# Design review: a minibinder against Babesia ribosomal protein L5

A phenylalanine on a strand of Babesia ribosomal protein L5 marked this site, offering both an aromatic ring for packing and a backbone for hydrogen bonding. Every structure and outcome below came from computation rather than measurement.

Target sequence: MTHNNIINKVVIYSYLYNNTGYKNDTFLYNVSLSIQTITRQIPIYLFNKKKEVVGTKTTLLNENLNKFLYKFKKFTLVKLYNTSIFYKNICSFDSDLNINVCVNNRSYFFEYFNSSTLKYIYKFNLKFIFNKYINNIYKLNYIKNNINFKI

Starting binder: GKDEVIRMGLKYKKKDLRKAKKYARMIKKLLEEYKEEFTEKQRENVADFALTSMEHFKNSKDKKLYKEVREINQDILFLNL

Predicted complex (target, then binder):
């Protein structure tokens, strides 16, 4: 369908942590609903070795990926740039040049632009994973042209 | 020049963490000063240096030194854009 041969998938996930004062069930429900609203996909639960829920995630592929990438570039990145978020605070590369982006508030996503004051702060981790066998120069050019943060 | 520093970085990117740090700092400075003069091949080699170094040393016993090197290599990758 799409000719986006550069990005294979985006994984969106969030982990529970207890320093927010939330009960785990309340956190899990609200984060899952936020991810579902942003992605239009129901996320799955993440479990630790004790089979306790530690977080939630969803994986964007194909059409849903392309819809998310468009909104992310057009709205989320613009808002992040306008608030002067520097790359060191939110972004990193793995050894395959895949990109991890941490968005610390759902208000950076288009679906929540008109939301009033948000009571709870949720951290969303986005992992942009390149297709296999893409030359690193093409990956770097994609990042330069499509994922533009203040350096 | 740039070619010598990059070549030495690539030679030592898996040898030891102190040398990985040394060449990471030198390459970062070259990118800050001369980025526009890097060829496409030189930019590929810089990326290979940073990515390989981070992967090779990820399980190093010296976690503090690794964190320092990883941070410099992240800066290299962003400057190399």

The binder had 81 residues, and all higher residue numbers here belong to the target. From binder helix 4, Gln74, Leu77 and Phe78 gathered around that phenylalanine, Phe93, while Asp75 paired with Lys88. From helix 3, Leu51 and Glu55 met the target loop at Ser95, and Glu40 touched Ile137. The terminal Leu81 rested on the target's helical Leu140 and Ile143.

Each candidate was built on, and compared with, the baseline, meaning the best design at that point.

## 1. L77S

Leu77, on binder helix 4, lay against the target's Phe93 and Leu97. The predicted verdict on L77S was a large loss. The binder could no longer be placed reliably, probably because a small, polar serine left those hydrophobic side chains uncovered.

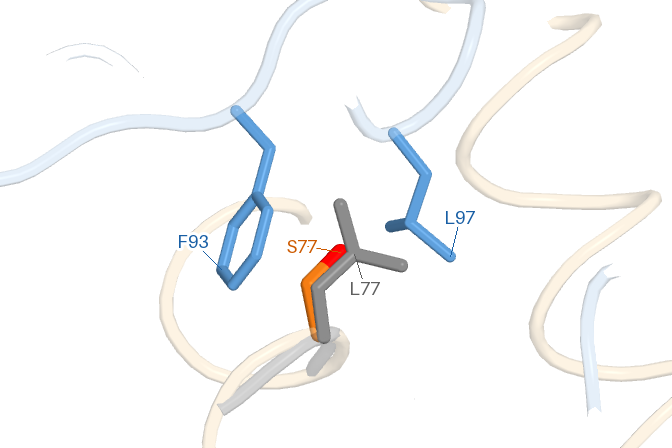
L77S laid onto the earlier design's pose, with the old side chain gray, the new one orange and target Phe93 and Leu97 blue. In every panel, a dashed line is a polar contact in that particular model; a bond that most other predictions lack is treated as absent in the text.

## 2. L51I

Leu51, on helix 3, contacted the target's Ser95 and Leu97. L51I was flagged for a predicted loss of affinity, and no dependable binding arrangement emerged. Isoleucine matches leucine in size but branches nearer the backbone, which suggested that shape mattered here.

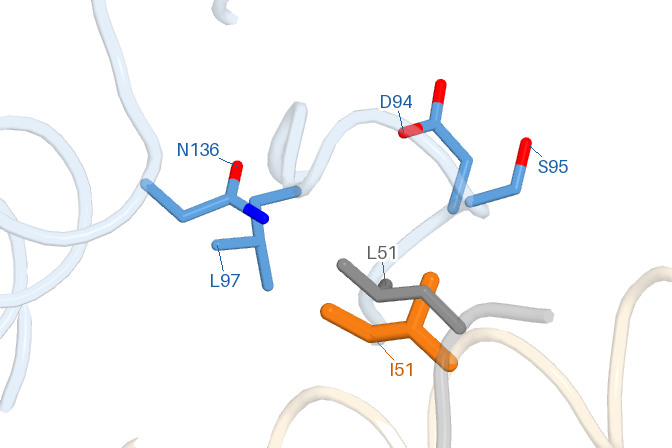
L51I beside target Asp94, Ser95, Leu97 and Asn136.

## 3. E55R/L77I

Glu55, on helix 3, hydrogen-bonded to the target's Ser95, while Leu77 covered Phe93 and Leu97. The E55R/L77I candidate was computed to be beneficial and became the baseline.

Arg55 hydrogen-bonded to the Ser95 backbone and formed a salt bridge with Asp96. Ile77 kept both hydrophobic partners, and binder Met54 gained contact with Ser95. Replacing a negative charge with a positive one near Asp96 was a plausible source of the gain, but neither mutation was tested alone.

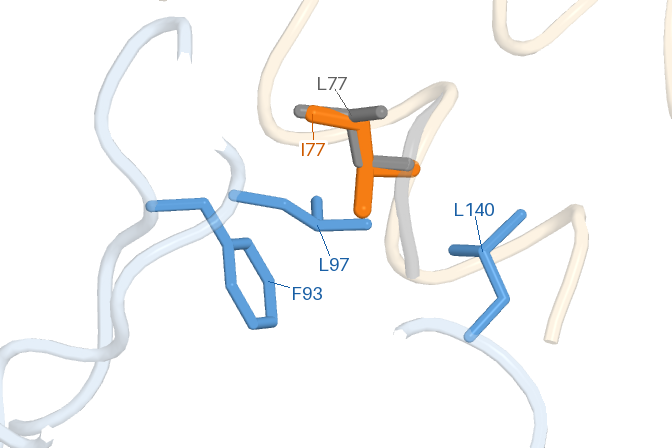
L77I beside target Phe93, Leu97 and Leu140.

## 4. F78L

The ring of Phe78, on helix 4, sat against the target's Tyr87, Cys91 and Phe93. F78L undermined the modelled interaction. Leucine kept Phe93 but exchanged the other partners for Lys88, Phe149 and Ile151. Those contacts apparently could not replace a broad aromatic face against Tyr87 and Cys91.

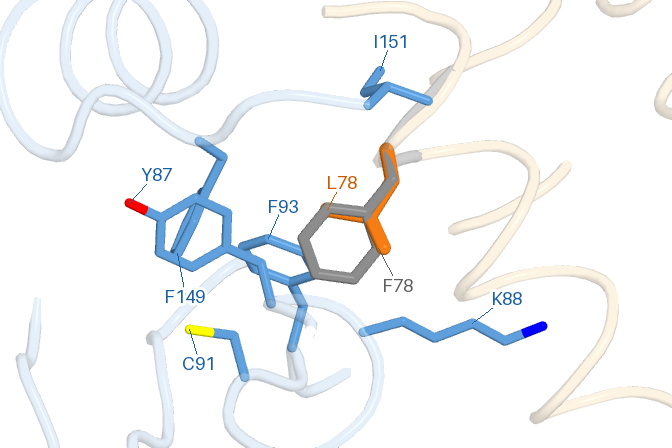
F78L among target Tyr87, Lys88, Cys91, Phe93, Phe149 and Ile151.

## 5. I77A

The baseline's Ile77 spanned the target's Phe93 and Leu97. With I77A, the binder was expected to bind far less avidly. The prediction gave no trustworthy placement. Alanine is nonpolar, so lost bulk seemed enough to explain both this result and the one for serine.

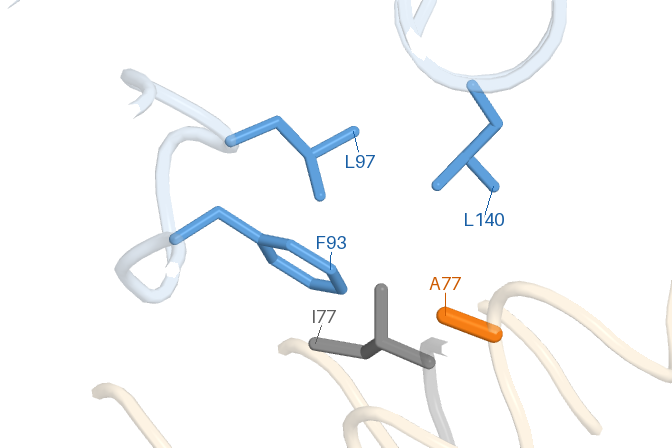
I77A beside target Phe93, Leu97 and Leu140.

## 6. I77V

I77V removed just one carbon from the side chain touching the target's Phe93 and Leu97. The computed verdict was a loss. Valine held Phe93 but no longer reached Leu97. Binder Phe78 picked up Lys88 and Phe149, and Leu81 also met Phe149, but these additions apparently did not offset the shorter reach.

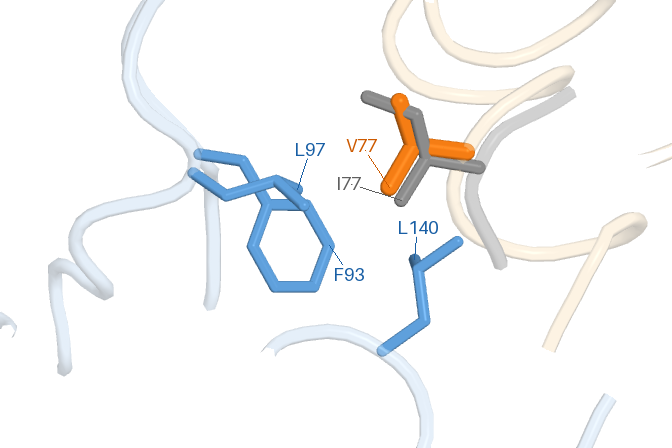
I77V beside target Phe93, Leu97 and Leu140.

## 7. E44D/I77V

This candidate shortened both Glu44, which lay on helix 3 against the target's Ile137, and Ile77, which covered Phe93 and Leu97. The prediction flagged E44D/I77V for lower affinity.

Asp44 retained Ile137, while Val77 again missed Leu97. Binder Phe78 left Tyr87 and gained Lys88, Phe149 and Ile151. The valine could account for the decline, having caused one alone, and the aspartate's own effect remained unresolved.

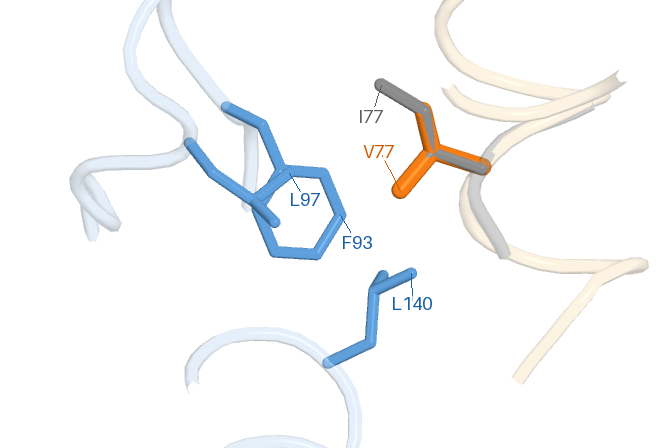
I77V in the double mutant, beside target Phe93, Leu97 and Leu140.

## 8. L51Y

L51Y put an aromatic ring where leucine had met the target's Ser95 and Leu97. The candidate was predicted to be severely detrimental, and its position on the target became uncertain. Tyrosine was probably too bulky for a spot that had already disfavored a differently branched side chain.

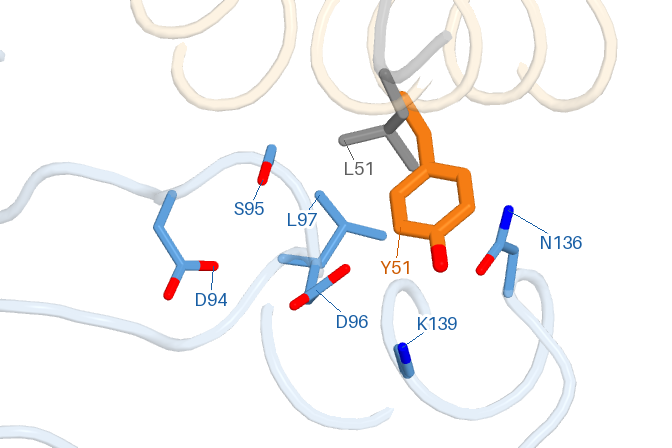
L51Y near target Asp94, Ser95, Asp96, Leu97, Asn136 and Lys139.

## 9. E44M/D75I

Two acidic residues became hydrophobic: Glu44, which touched the target's Ile137, and Asp75 on helix 4, which formed the salt bridge with Lys88. E44M/D75I badly undermined the computed interaction, leaving no reliable model of the complex. Loss of the charge pair was a reasonable suspect, although the two mutations were never separated.

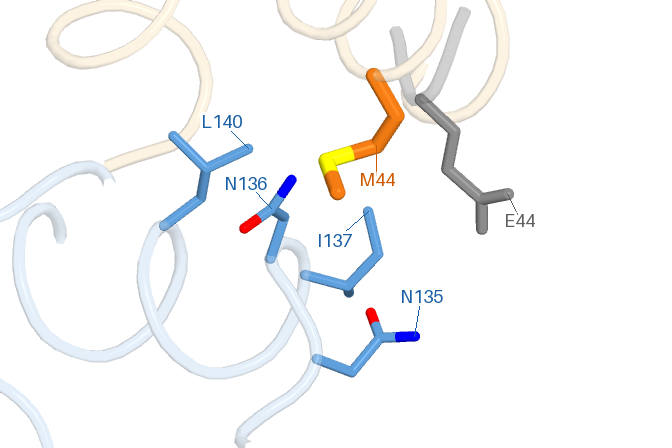
E44M laid onto the earlier design's pose, near target Asn135, Asn136, Ile137 and Leu140.

## 10. A47L

Ala47, on helix 3, only grazed the target's Leu140. With A47L, the binder was predicted to bind more avidly, and this candidate became the baseline.

Leu47 reached Leu97 and Asn136, and binder Phe78 gained contact with Lys88. The larger side chain likely filled space between the target's strand and helix, burying more of the same Leu97 that binder positions 51 and 77 engaged.

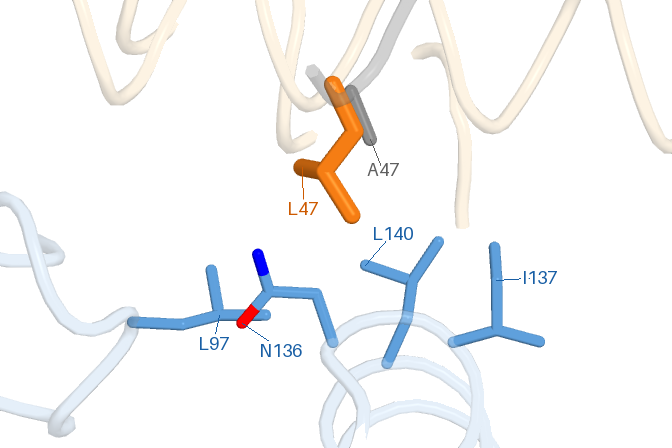
A47L among target Leu97, Asn136, Ile137 and Leu140.

## 11. K41E

K41E reversed the charge of a helix 3 residue that had no lasting contact with the target. The predicted verdict was neutral, and the mutation was not kept. Glutamate found no partner either, so the position probably lay too far away for its charge to matter.

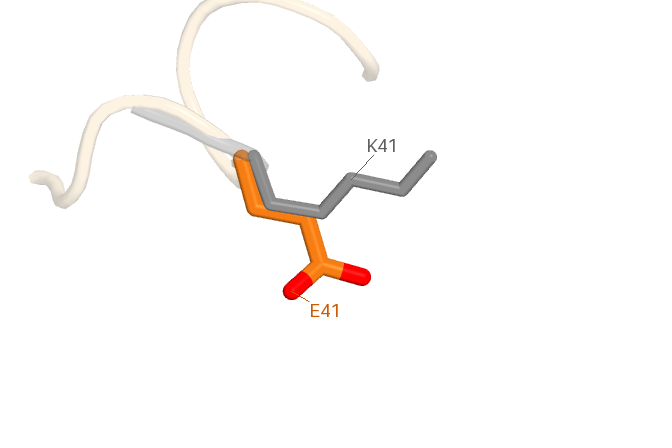
K41E, with no target residue close enough to be drawn.

## 12. E44I

Glu44 still leaned on the target's Ile137. E44I was flagged as making little difference to predicted affinity and was set aside. Isoleucine kept the same contact, suggesting that the carbon portion of glutamate already supplied what packing this spot could use.

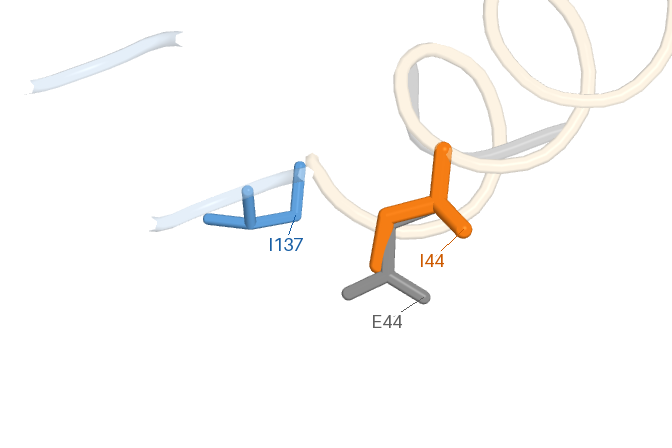
E44I beside target Ile137.

## 13. R18K

Arg18, on binder helix 2, did not consistently touch the target. R18K was computed to be inconsequential and was not carried forward. Lysine also stayed clear of the interface, and preserving the positive charge presumably left the helix much as it was.

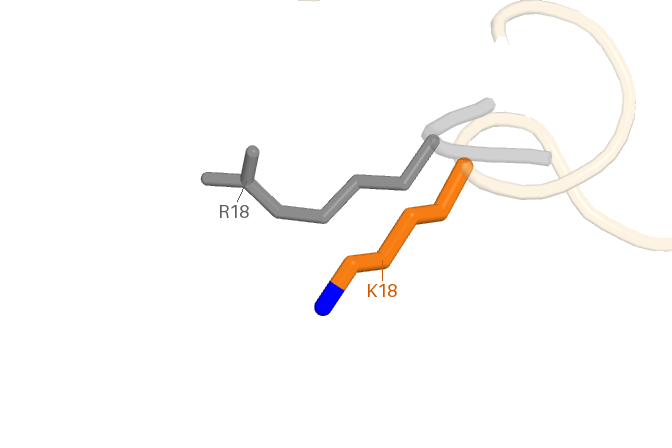
R18K, with no target residue within drawing range.

## 14. L51Y

L51Y was applied to the baseline containing Leu47, in which Leu51 touched the target's Asn136 as well as Ser95 and Leu97. The mutation greatly weakened the modelled interaction. Again no convincing bound arrangement appeared, consistent with a space that fitted leucine but could not accommodate the ring.

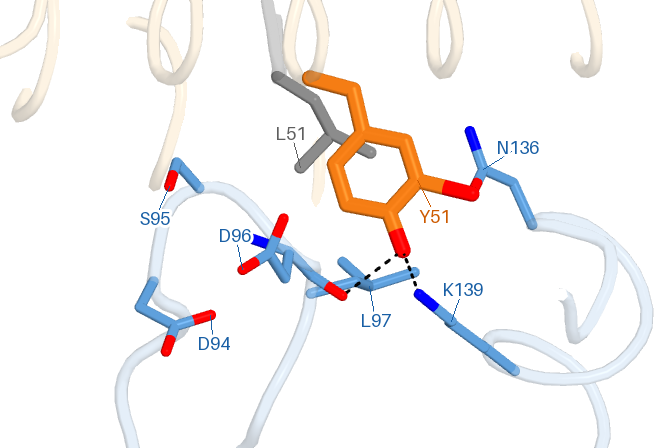
L51Y near target Asp94, Ser95, Asp96, Leu97, Asn136 and Lys139.

## 15. N80L

Asn80, at the end of helix 4, rested against the target's Leu140. With N80L, the binder was expected to hold the target more tightly, and the candidate became the baseline.

Leu80 only brushed Leu140, so the contacts did not explain the gain. Leucine's greater preference for helices, or the removal of a polar amide beside a hydrophobic surface, may have contributed.

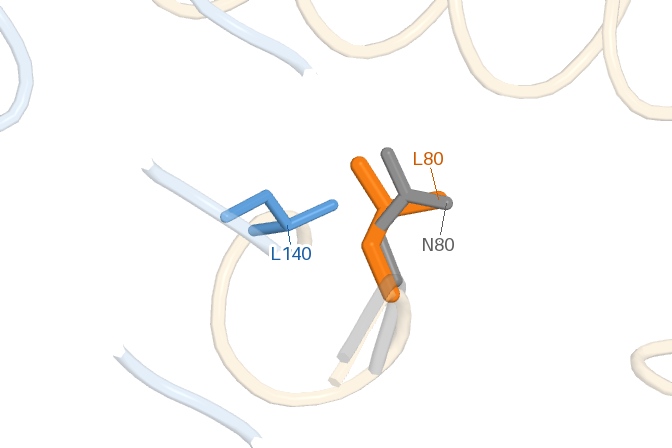
N80L beside target Leu140.

## 16. R43I

Arg43, on helix 3, made only glancing contact with the target's Leu140. The computed verdict on R43I was neutral, and the baseline stood. Ile43 skimmed Ile137 and Leu140, while binder Leu80 settled onto Leu140 and Leu81 reached Phe93. These adjustments apparently added little.

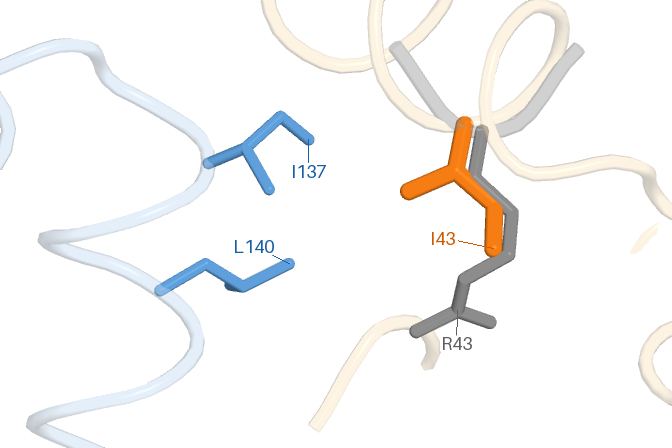
R43I near target Ile137 and Leu140.

## 17. R43N

R43N placed a short, neutral amide where arginine had just reached the target's Leu140. Predicted affinity was about the same, so Arg43 stayed. Asparagine made no persistent contact. Similar results for charged, hydrophobic and polar side chains suggested that this position was peripheral.

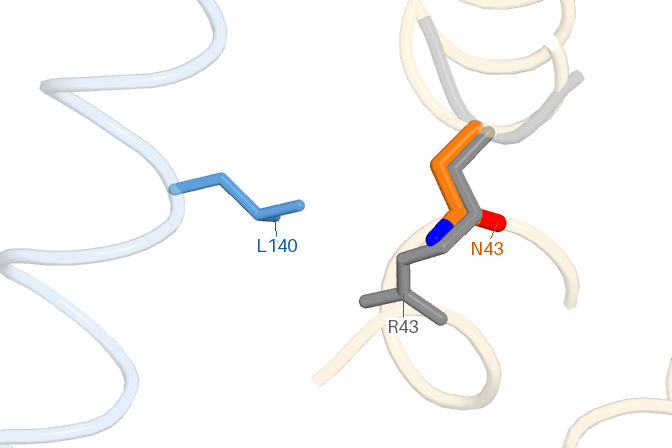
R43N near target Leu140.

## 18. R43I/R70Y

Arg43 lay at the fringe of the target's Leu140, and Arg70, on helix 4, lightly touched Ser92 and Phe93. The R43I/R70Y candidate was predicted to be inconsequential and was not adopted.

Ile43 grazed Ile137 and Leu140, and Tyr70 remained as loosely engaged as the arginine. Binder Leu80 and Leu81 gained the same contacts as with R43I alone, while Gln74 lost its packing against Phe93. The tyrosine ring probably sat too far out to bury useful surface.

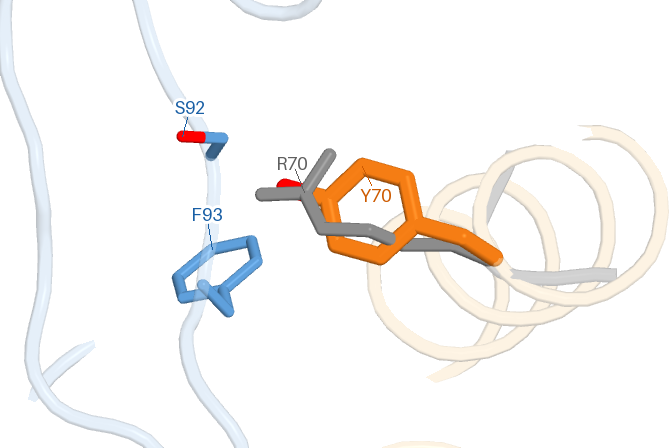
R70Y near target Ser92 and Phe93.

## The resulting design

Candidate 15 was the best overall. It carried A47L/E55R/L77I/N80L, ranked far above the start and had a confidently predicted interface.

Final binder: GKDEVIRMGLKYKKKDLRKAKKYARMIKKLLEEYKEEFTEKQRENVLDFALTSMRHFKNSKDKKLYKEVREINQDIIFLLL

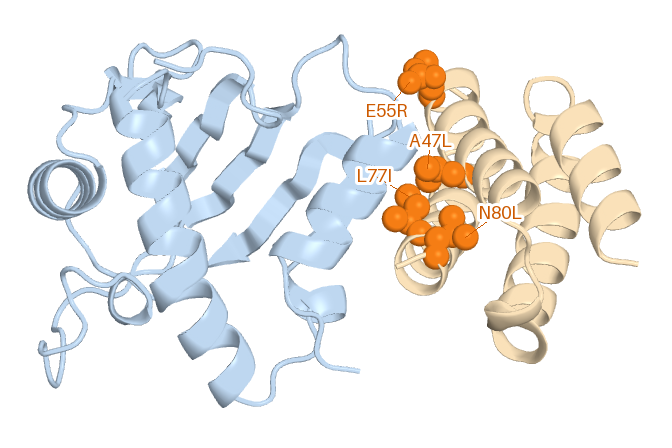
The whole final complex, with the target pale blue, the binder pale orange and side chains that differ from the start as orange spheres.

## What this target wants from a binder

The predictions favored closely fitted hydrophobic side chains over the target's Phe93 and Leu97. On the binder, that meant leucine at 47 and 51, isoleucine or leucine at 77, and phenylalanine at 78. Leu81 extended the packing to Leu140, Ile143, Lys144 and Phe149, though it was never varied. Leucine was also preferred to asparagine at 80, for reasons that remained unclear.

Around this core, the favored design paired binder Arg55 with target Asp96 and binder Asp75 with target Lys88, while Gln74 hydrogen-bonded to the Phe93 backbone. None of these polar contacts was tested in isolation. Binder positions 18, 41, 43 and 70 appeared tolerant of the mutations tried, as did 44 of isoleucine.

The predictions argued against shortening position 77, placing isoleucine or tyrosine at 51, exchanging the ring at 78 for leucine, and making 44 and 75 hydrophobic together.